# Side chain by side chain: a minibinder for an archaeal SRPBCC protein

The target is an archaeal SRPBCC family protein, or possibly one domain of it.

Target sequence: MPKVDIKMDIEAPPKTIYDILMNDELESIWNLTVHENINIGEKKWSVKSTVGDLTSTRIEEVENKRITFDIEGSIFKKLGYIMTIKGDITEVCGWGEFDDEKNRSILEKAGDILLRCLKRFSEFIEDGGIPEDFNKKELSVVTP

Starting design: MSEAKKIILRILRILLNIIFFFLFHRVVENSNDDDEDETDRIILELFRFHVDIRDFLDEIEEKIDEEEQ

In silico complex, binder last:
């Protein structure tokens, strides 16, 4: 099964990033691609996204290291994050499995947007920000 | 009356997603390797626009819900 990955250096410890990713209720606050997450079971969420409604199930959790989601109703079949410490920063590898290679370029661009959102929010939280003050629409192509 | 307005909003949300997906796909297909920053800028603006319209529709729906109170 084809797999795409994007890497982003985030100026926050793995715990900050992991805790954000484990809290699916926060996702609509930081992720431009997600409008709403509605809990429908243990580790399972109905997600209203820019590409339609999908179901996300968290299937793997390794504290502060990685998280994997099983996806239904999307061109992605699985999504995951791997966090690697690099001194004062964390390298986050956002990866996805999909079944049609024609979608690679779209998925790479969507993944880049997703990781830029995660980076901006993670660094905002690490600097003492609270989620209610975050405006995800302020994302920039060029990081200040 | 409120039910008809909410059905219209649902149709608009579906159309918004279809239009967004079409535009996103077209931008990525037509991108030049030489101008990745401009492509990324356009893609970011599409996501922002989608969020803006979605927020507007949510505001309208909230007003409809208030009228039912």
């Amino acid at each position: 099964m084809p797999k795409v990955d994007i890497k982003m250096d985030i100026e926050a410890p793995p715990k900050t990033i992991y805790d954000i990713l484990m809290n699916d209720e926060l996702e609509s606050i930081w992720n431009l691609t997600v409008h709403e997450n509605i809990n429908i079971g243990e580790k399972k969420w109905s997600v209203k996204s820019t590409v339609g409604d999908l179901t996300s199930t968290r299937i793997e959790e390794v504290e502060n290291k990685r998280i994997t989601f099983d996806i239904e109703g999307s061109i992605f079949k699985k999504l995951g994050y791997i966090m690697t410490i690099k001194g004062d920063i964390t390298e986050v590898c956002g990866w996805g499995e999909f079944d049609d290679e024609k979608n690679r370029s779209i998925l790479e661009k969507a993944g880049d947007i997703l990781l830029r959102c995660l980076k901006r929010f993670s660094e905002f939280i690490e600097d003492g920000g609270i989620p209610e003050d975050f405006n995800k629409k302020e994302l920039s192509v060029v990081t200040p | 009356m409120s039910e008809a307005k909410k059905i219209i909003l649902r149709i608009l949300r579906i159309l918004l997603n279809i239009i967004f997906f079409f535009l996103f796909h077209r931008v990525v297909e037509n991108s030049n390797d030489d101008d990745e920053d401009e492509t990324d800028r356009i893609i970011l603006e599409l996501f922002r626009f989608h969020v803006d319209i979605r927020d507007f529709l949510d505001e309208i729906e909230e007003k409809i819900d208030e009228e039912e109170q």

All structures and binding effects here are computed, not measured in a laboratory.

The starting minibinder has 69 residues and meets the target with two helices. On helix 1, Phe24, His25 and Val28 rest against the target helix around Ile106. On helix 2, Leu44 and Phe47 cover target Ile113 and nearby loops, Asp40 pairs with target Lys109 and Arg116, and Arg48 hydrogen-bonds to the backbone of target Lys137.

Each candidate makes replacements in the binder and is compared with the parent sequence, the best design so far.

## 1. F24V/L44I/V51Y

This candidate scores below the parent sequence. It yields no reliable pose, so its contacts are unknown. Valine may cover less of target Ile106, Lys109 and Ala110 than Phe24 does, and tyrosine may crowd target Lys136 and Lys137.

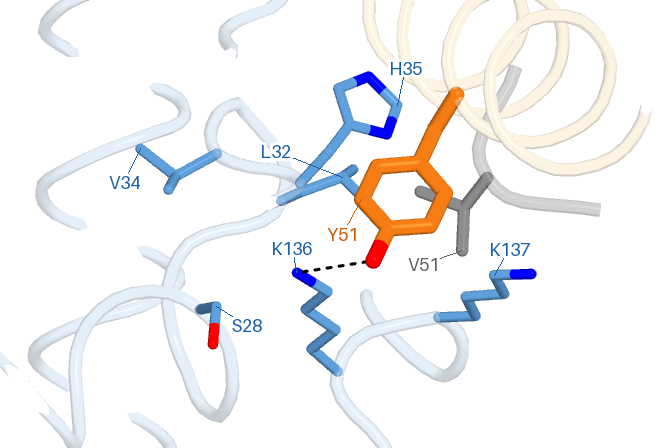
V51Y near target Leu32, His35, Lys136 and Lys137, with the old side chain gray, the new one orange and target residues blue. These views use one predicted model apiece and draw its polar contacts as dashes; the description keeps to bonds found in a majority of the models.

## 2. D37E/V51L

The pair is predicted to improve binding and is carried forward. Val51 touches only target Lys136 and Lys137, whereas the longer leucine trades Lys136 for Leu32, His35 and Thr50, probably filling the space better. Glu37 reaches target Val141, where aspartate has no lasting contact. Binder Asp40 also gains a hydrogen bond to the target's Val142 backbone.

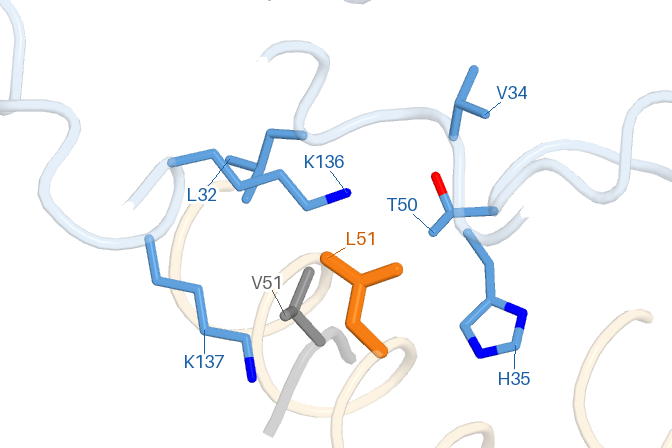
V51L among target Leu32, His35, Thr50 and Lys137.

## 3. N17Y/F24Y/E29Y

Predicted binding is essentially unchanged, and the parent sequence stays. All three tyrosines form new hydrogen bonds to the target: Tyr17 to Asp53 and the Ser49 backbone, Tyr24 to the Ile106 and Ala110 backbones, and Tyr29 to the Lys102 backbone. Lost packing may cancel these gains, as binder residues 21, 24, 25 and 28 each give up some contact.

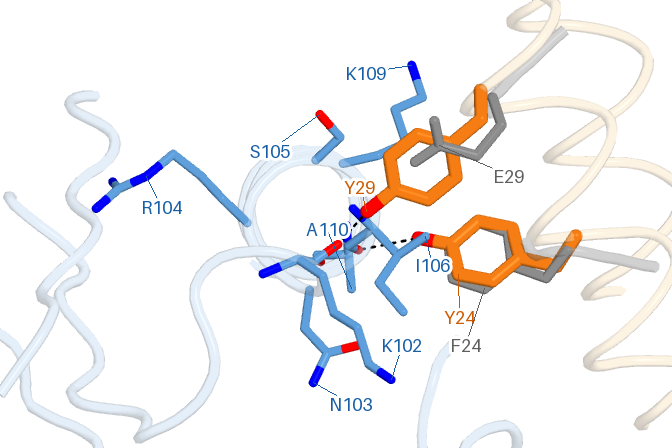
F24Y and E29Y beside target Lys102, Ser105, Ile106 and Ala110.

## 4. N17T/H50Y/R54M

This set scores above the parent sequence and replaces it. Thr17 settles against target Gly52, where asparagine only grazes nearby residues. Tyr50 keeps histidine's contact with target Thr50, and Met54 stays on target His35 while giving up arginine's salt bridge to target Asp53. Less polar side chains may suit this patch, though the credit cannot be divided.

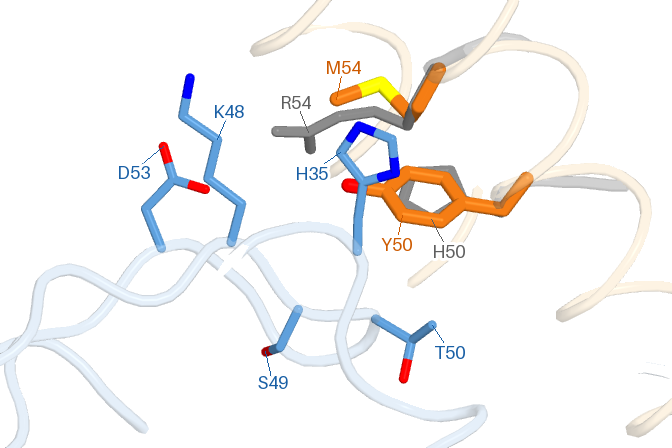
R54M and H50Y near target His35, Thr50 and Asp53.

## 5. E3K/F20A/L44I

These replacements are predicted to impair binding. Positions 3 and 20 make no stable target contact before or after. Ile44 keeps leucine's hold on target Leu139 and Val141 but swaps Ile113 for Leu32, and binder Asp40 loses target Val141 and Val142. Branching closer to the backbone may change how helix 2 sits.

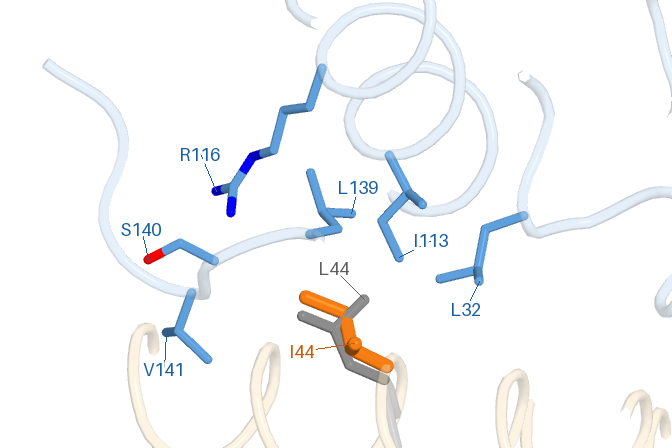
L44I among target Leu32, Ile113, Leu139 and Val141.

## 6. L44K/F47Y/R48I

The candidate scores far below the parent sequence, with no dependable pose. Lysine brings a charge to Leu44's nonpolar site, and tyrosine adds a hydroxyl where Phe47 meets target Leu32, Thr33, Thr50 and Ile113. Isoleucine's side chain cannot supply Arg48's hydrogen bonds to the target's Lys137 and Leu139 backbones. Any of these could be costly.

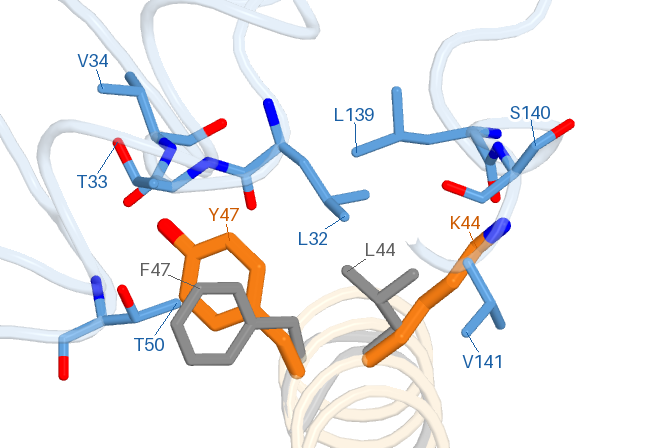
F47Y and L44K laid onto the parent's pose, near target Leu32, Thr50 and Leu139.

## 7. I14K/H25V/D55E

This trio is predicted to bind better and becomes the parent sequence. Ile14 has no steady partner, but Lys14 forms a salt bridge with target Asp53, a plausible source of the gain. Val25 retains histidine's contact with target Ile106, a natural partner for a nonpolar side chain, and Glu55 preserves the salt bridge to target Lys137.

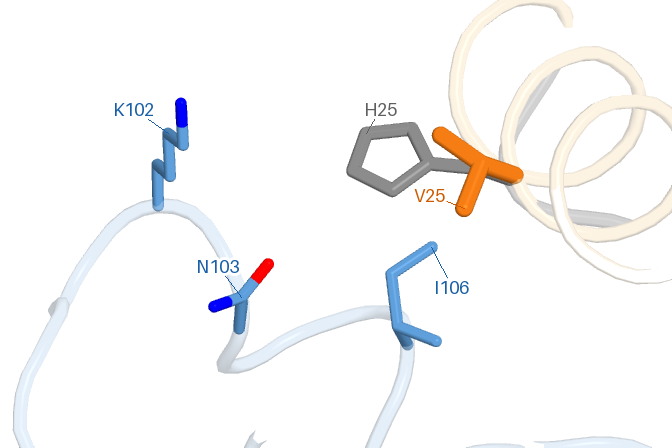
H25V beside target Lys102, Asn103 and Ile106.

## 8. R13Y/D35S

Here the model predicts much worse binding. Arg13 only brushes target His35, Tyr13 only brushes target Lys48, and position 35 has no stable contact either way. Binder Asp40 loses its hydrogen bond to target Val142, but the contacts hardly explain so large a drop.

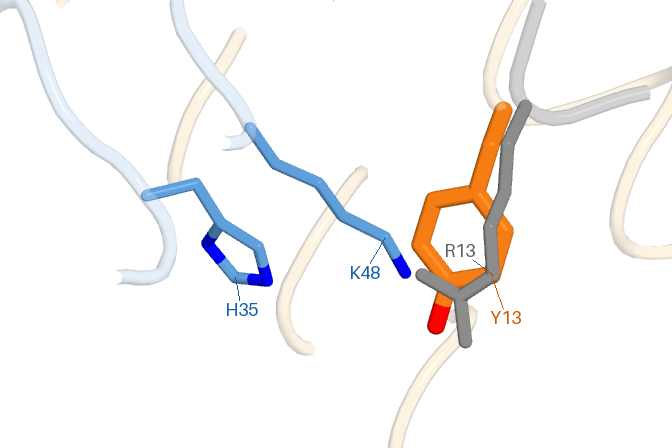
R13Y near target His35 and Lys48.

## 9. F24Y/I43M/L51I

The result scores below the parent sequence. Tyr24 leaves phenylalanine's site among target Val51, Ile106, Lys109 and Ala110 for target Thr50, and Ile51 loses leucine's contact with target Leu32. Met43 still touches target Lys109. Lost nonpolar packing is a likely cause, although tyrosine at 24 sits differently in candidate 3.

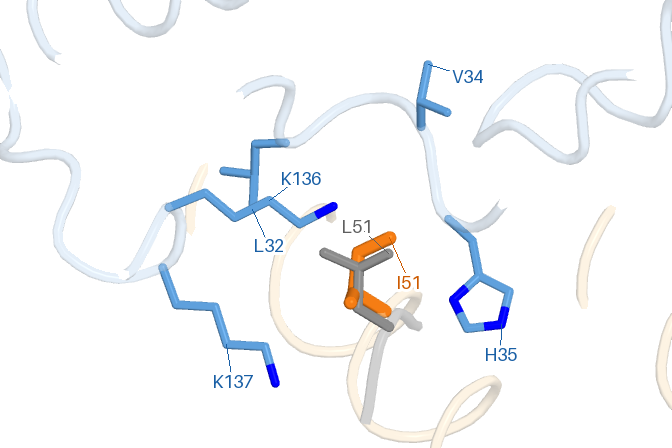
L51I near target Leu32, His35 and Lys137.

## 10. V25M/L44I

Predicted binding is worse with this pair. Met25 touches target Ile106 just as valine does. Ile44 again lets go of target Ile113, and binder Asp40 again loses target Val142. The repetition suggests that leucine's shape fits better here.

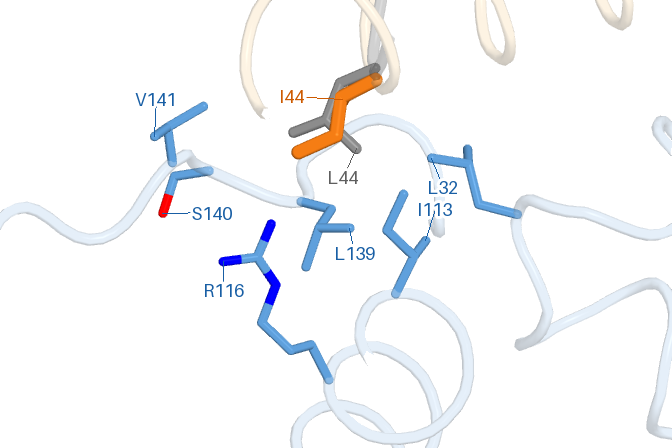
L44I near target Ile113, Leu139 and Val141.

## 11. D40S/R48Y/D58Q

This combination is predicted to impair binding severely, and no trustworthy pose emerges. Serine lacks the charge behind Asp40's salt bridges to target Lys109 and Arg116. Tyrosine is unlikely to reproduce Arg48's backbone hydrogen bonds, and glutamine may alter Asp58's bond to target His35.

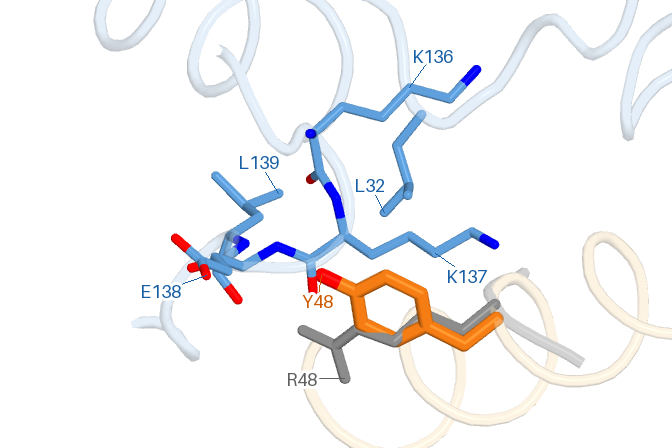
R48Y laid onto the parent's pose, near target Lys137 and Leu139.

## 12. R26S/I43V/L44I

The three replacements score below the parent sequence. Position 26 stays off the interface, and Val43 adds target Ile113 to its contact with target Lys109. Ile44, however, loses Ile113, and binder Asp40 once more parts from target Val142, which strengthens the suspicion about isoleucine.

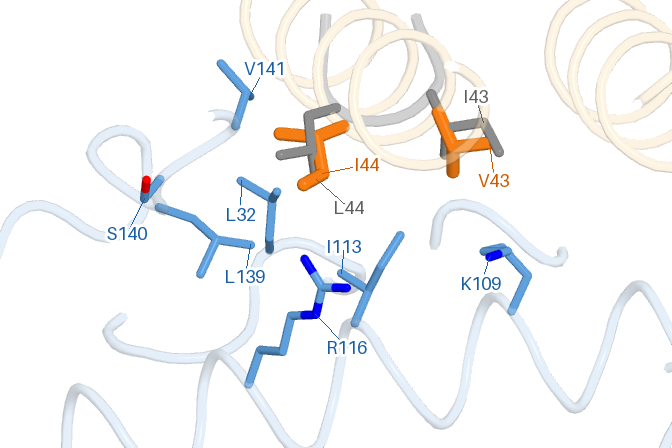
L44I and I43V near target Lys109, Ile113 and Leu139.

## 13. F24M/Y50L/D58A

This candidate is predicted to bind far worse. Of Phe24's target partners, methionine keeps only Ile106. Leu50 still meets target Thr50 but lacks Tyr50's hydrogen bond to the target's Ser49 backbone, and Ala58 cannot hydrogen-bond to target His35. These losses probably add up.

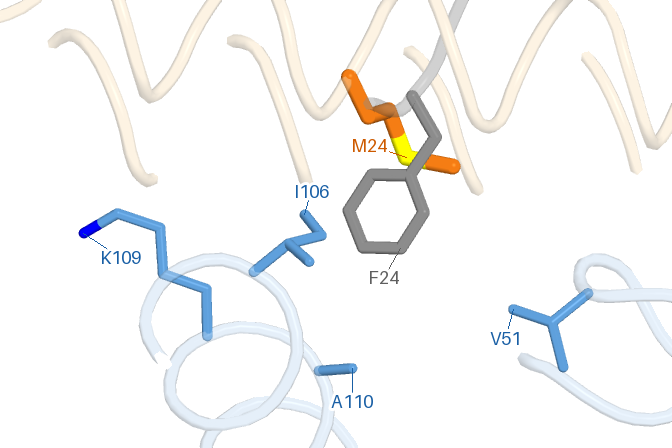
F24M near target Val51, Ile106, Lys109 and Ala110.

## 14. R13A/M54F

The pair scores well below the parent sequence. Ala13 gives up arginine's faint touch on target His35, while Phe54 lies against that histidine as methionine does. Binder Asp40 loses target Val142, but the direct contacts leave the large drop unexplained. As candidate 8 also suggests, Arg13 may matter more than it appears to.

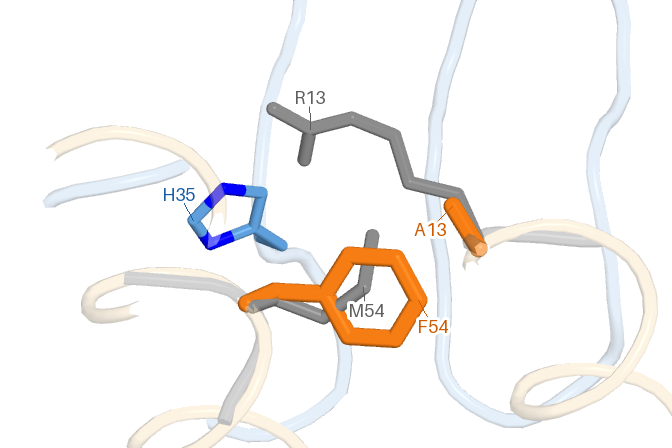
M54F and R13A near target His35.

## 15. E37A/R48E/M54F

Predicted binding is greatly impaired. Ala37 no longer reaches target Val141, and Phe54 remains on target His35. Glu48 touches target Lys137 but loses arginine's backbone hydrogen bonds, probably because a carboxylate cannot donate to carbonyl oxygens.

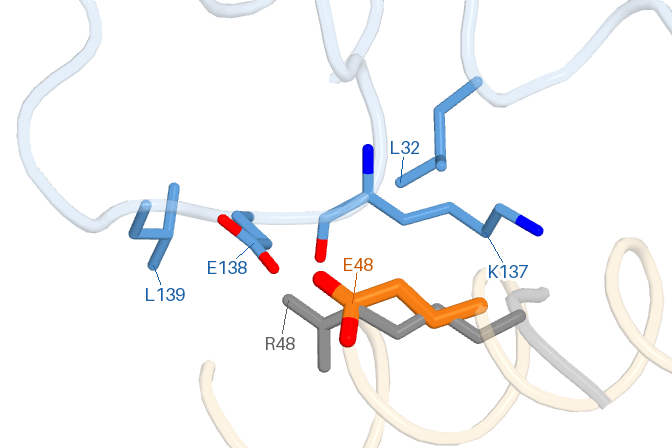
R48E beside target Lys137, Glu138 and Leu139.

## 16. Y50H/L51V

Restoring these two starting residues is predicted to impair binding. His50 only skims target Ser49 and Thr50, without tyrosine's hydrogen bond. Val51 retreats from target Leu32 and His35 to Lys136 and Lys137. Reach seems useful at one or both positions.

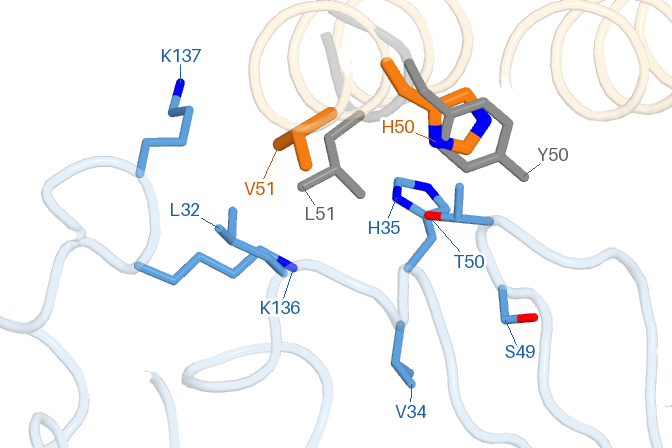
L51V and Y50H near target Leu32, His35, Ser49 and Thr50.

## 17. E37S/R48I/D58L

This set scores far below the parent sequence. The binder shifts, and Ser37 loses target Val141. Ile48 contacts target Leu32, Lys137 and Leu139 without arginine's hydrogen bonds, and Leu58 trades the bond to target His35 for contact with target Thr50. Nonpolar packing apparently cannot make up for these polar links.

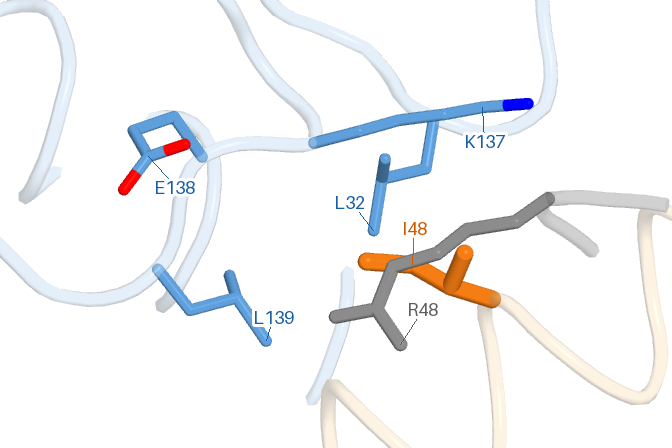
R48I near target Leu32, Lys137 and Leu139.

## The final design

Candidate 7 is the best overall, carrying I14K/N17T/H25V/D37E/H50Y/V51L/R54M/D55E. It scores far above the start, with a confidently modelled interface.

Final sequence: MSEAKKIILRILRKLLTIIFFFLFVRVVENSNDDDEEETDRIILELFRFYLDIMEFLDEIEEKIDEEEQ

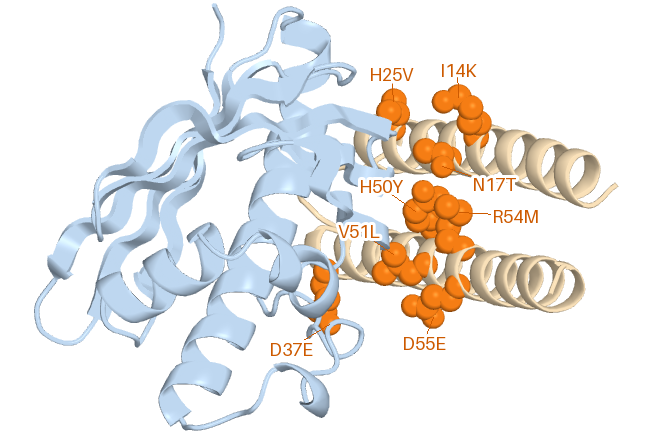
The final complex, with the target pale blue, the binder pale orange and side chains that differ from the start as orange spheres.

## What this target wants

The predictions favor a nonpolar core: binder Phe24 beside target Ile106 and Ala110, Leu44 and Phe47 over target Ile113, and Leu51 reaching target Leu32.

Around it, they favor well-matched polar groups. Binder Asp40 pairs with target Lys109 and Arg116, Lys14 with target Asp53, and acids at 52 and 55 with target Lys137. Binder Arg48 and Tyr50 hydrogen-bond to the target backbone, and Asp58 to target His35.

The predictions argue against smaller side chains at binder position 24, isoleucine at 44, valine or isoleucine at 51, phenylalanine at 54, and replacing Arg13, Arg48 or Asp58. Because replacements always come in groups, each preference is an inference, best supported where the pattern repeats, as at 44 and 48.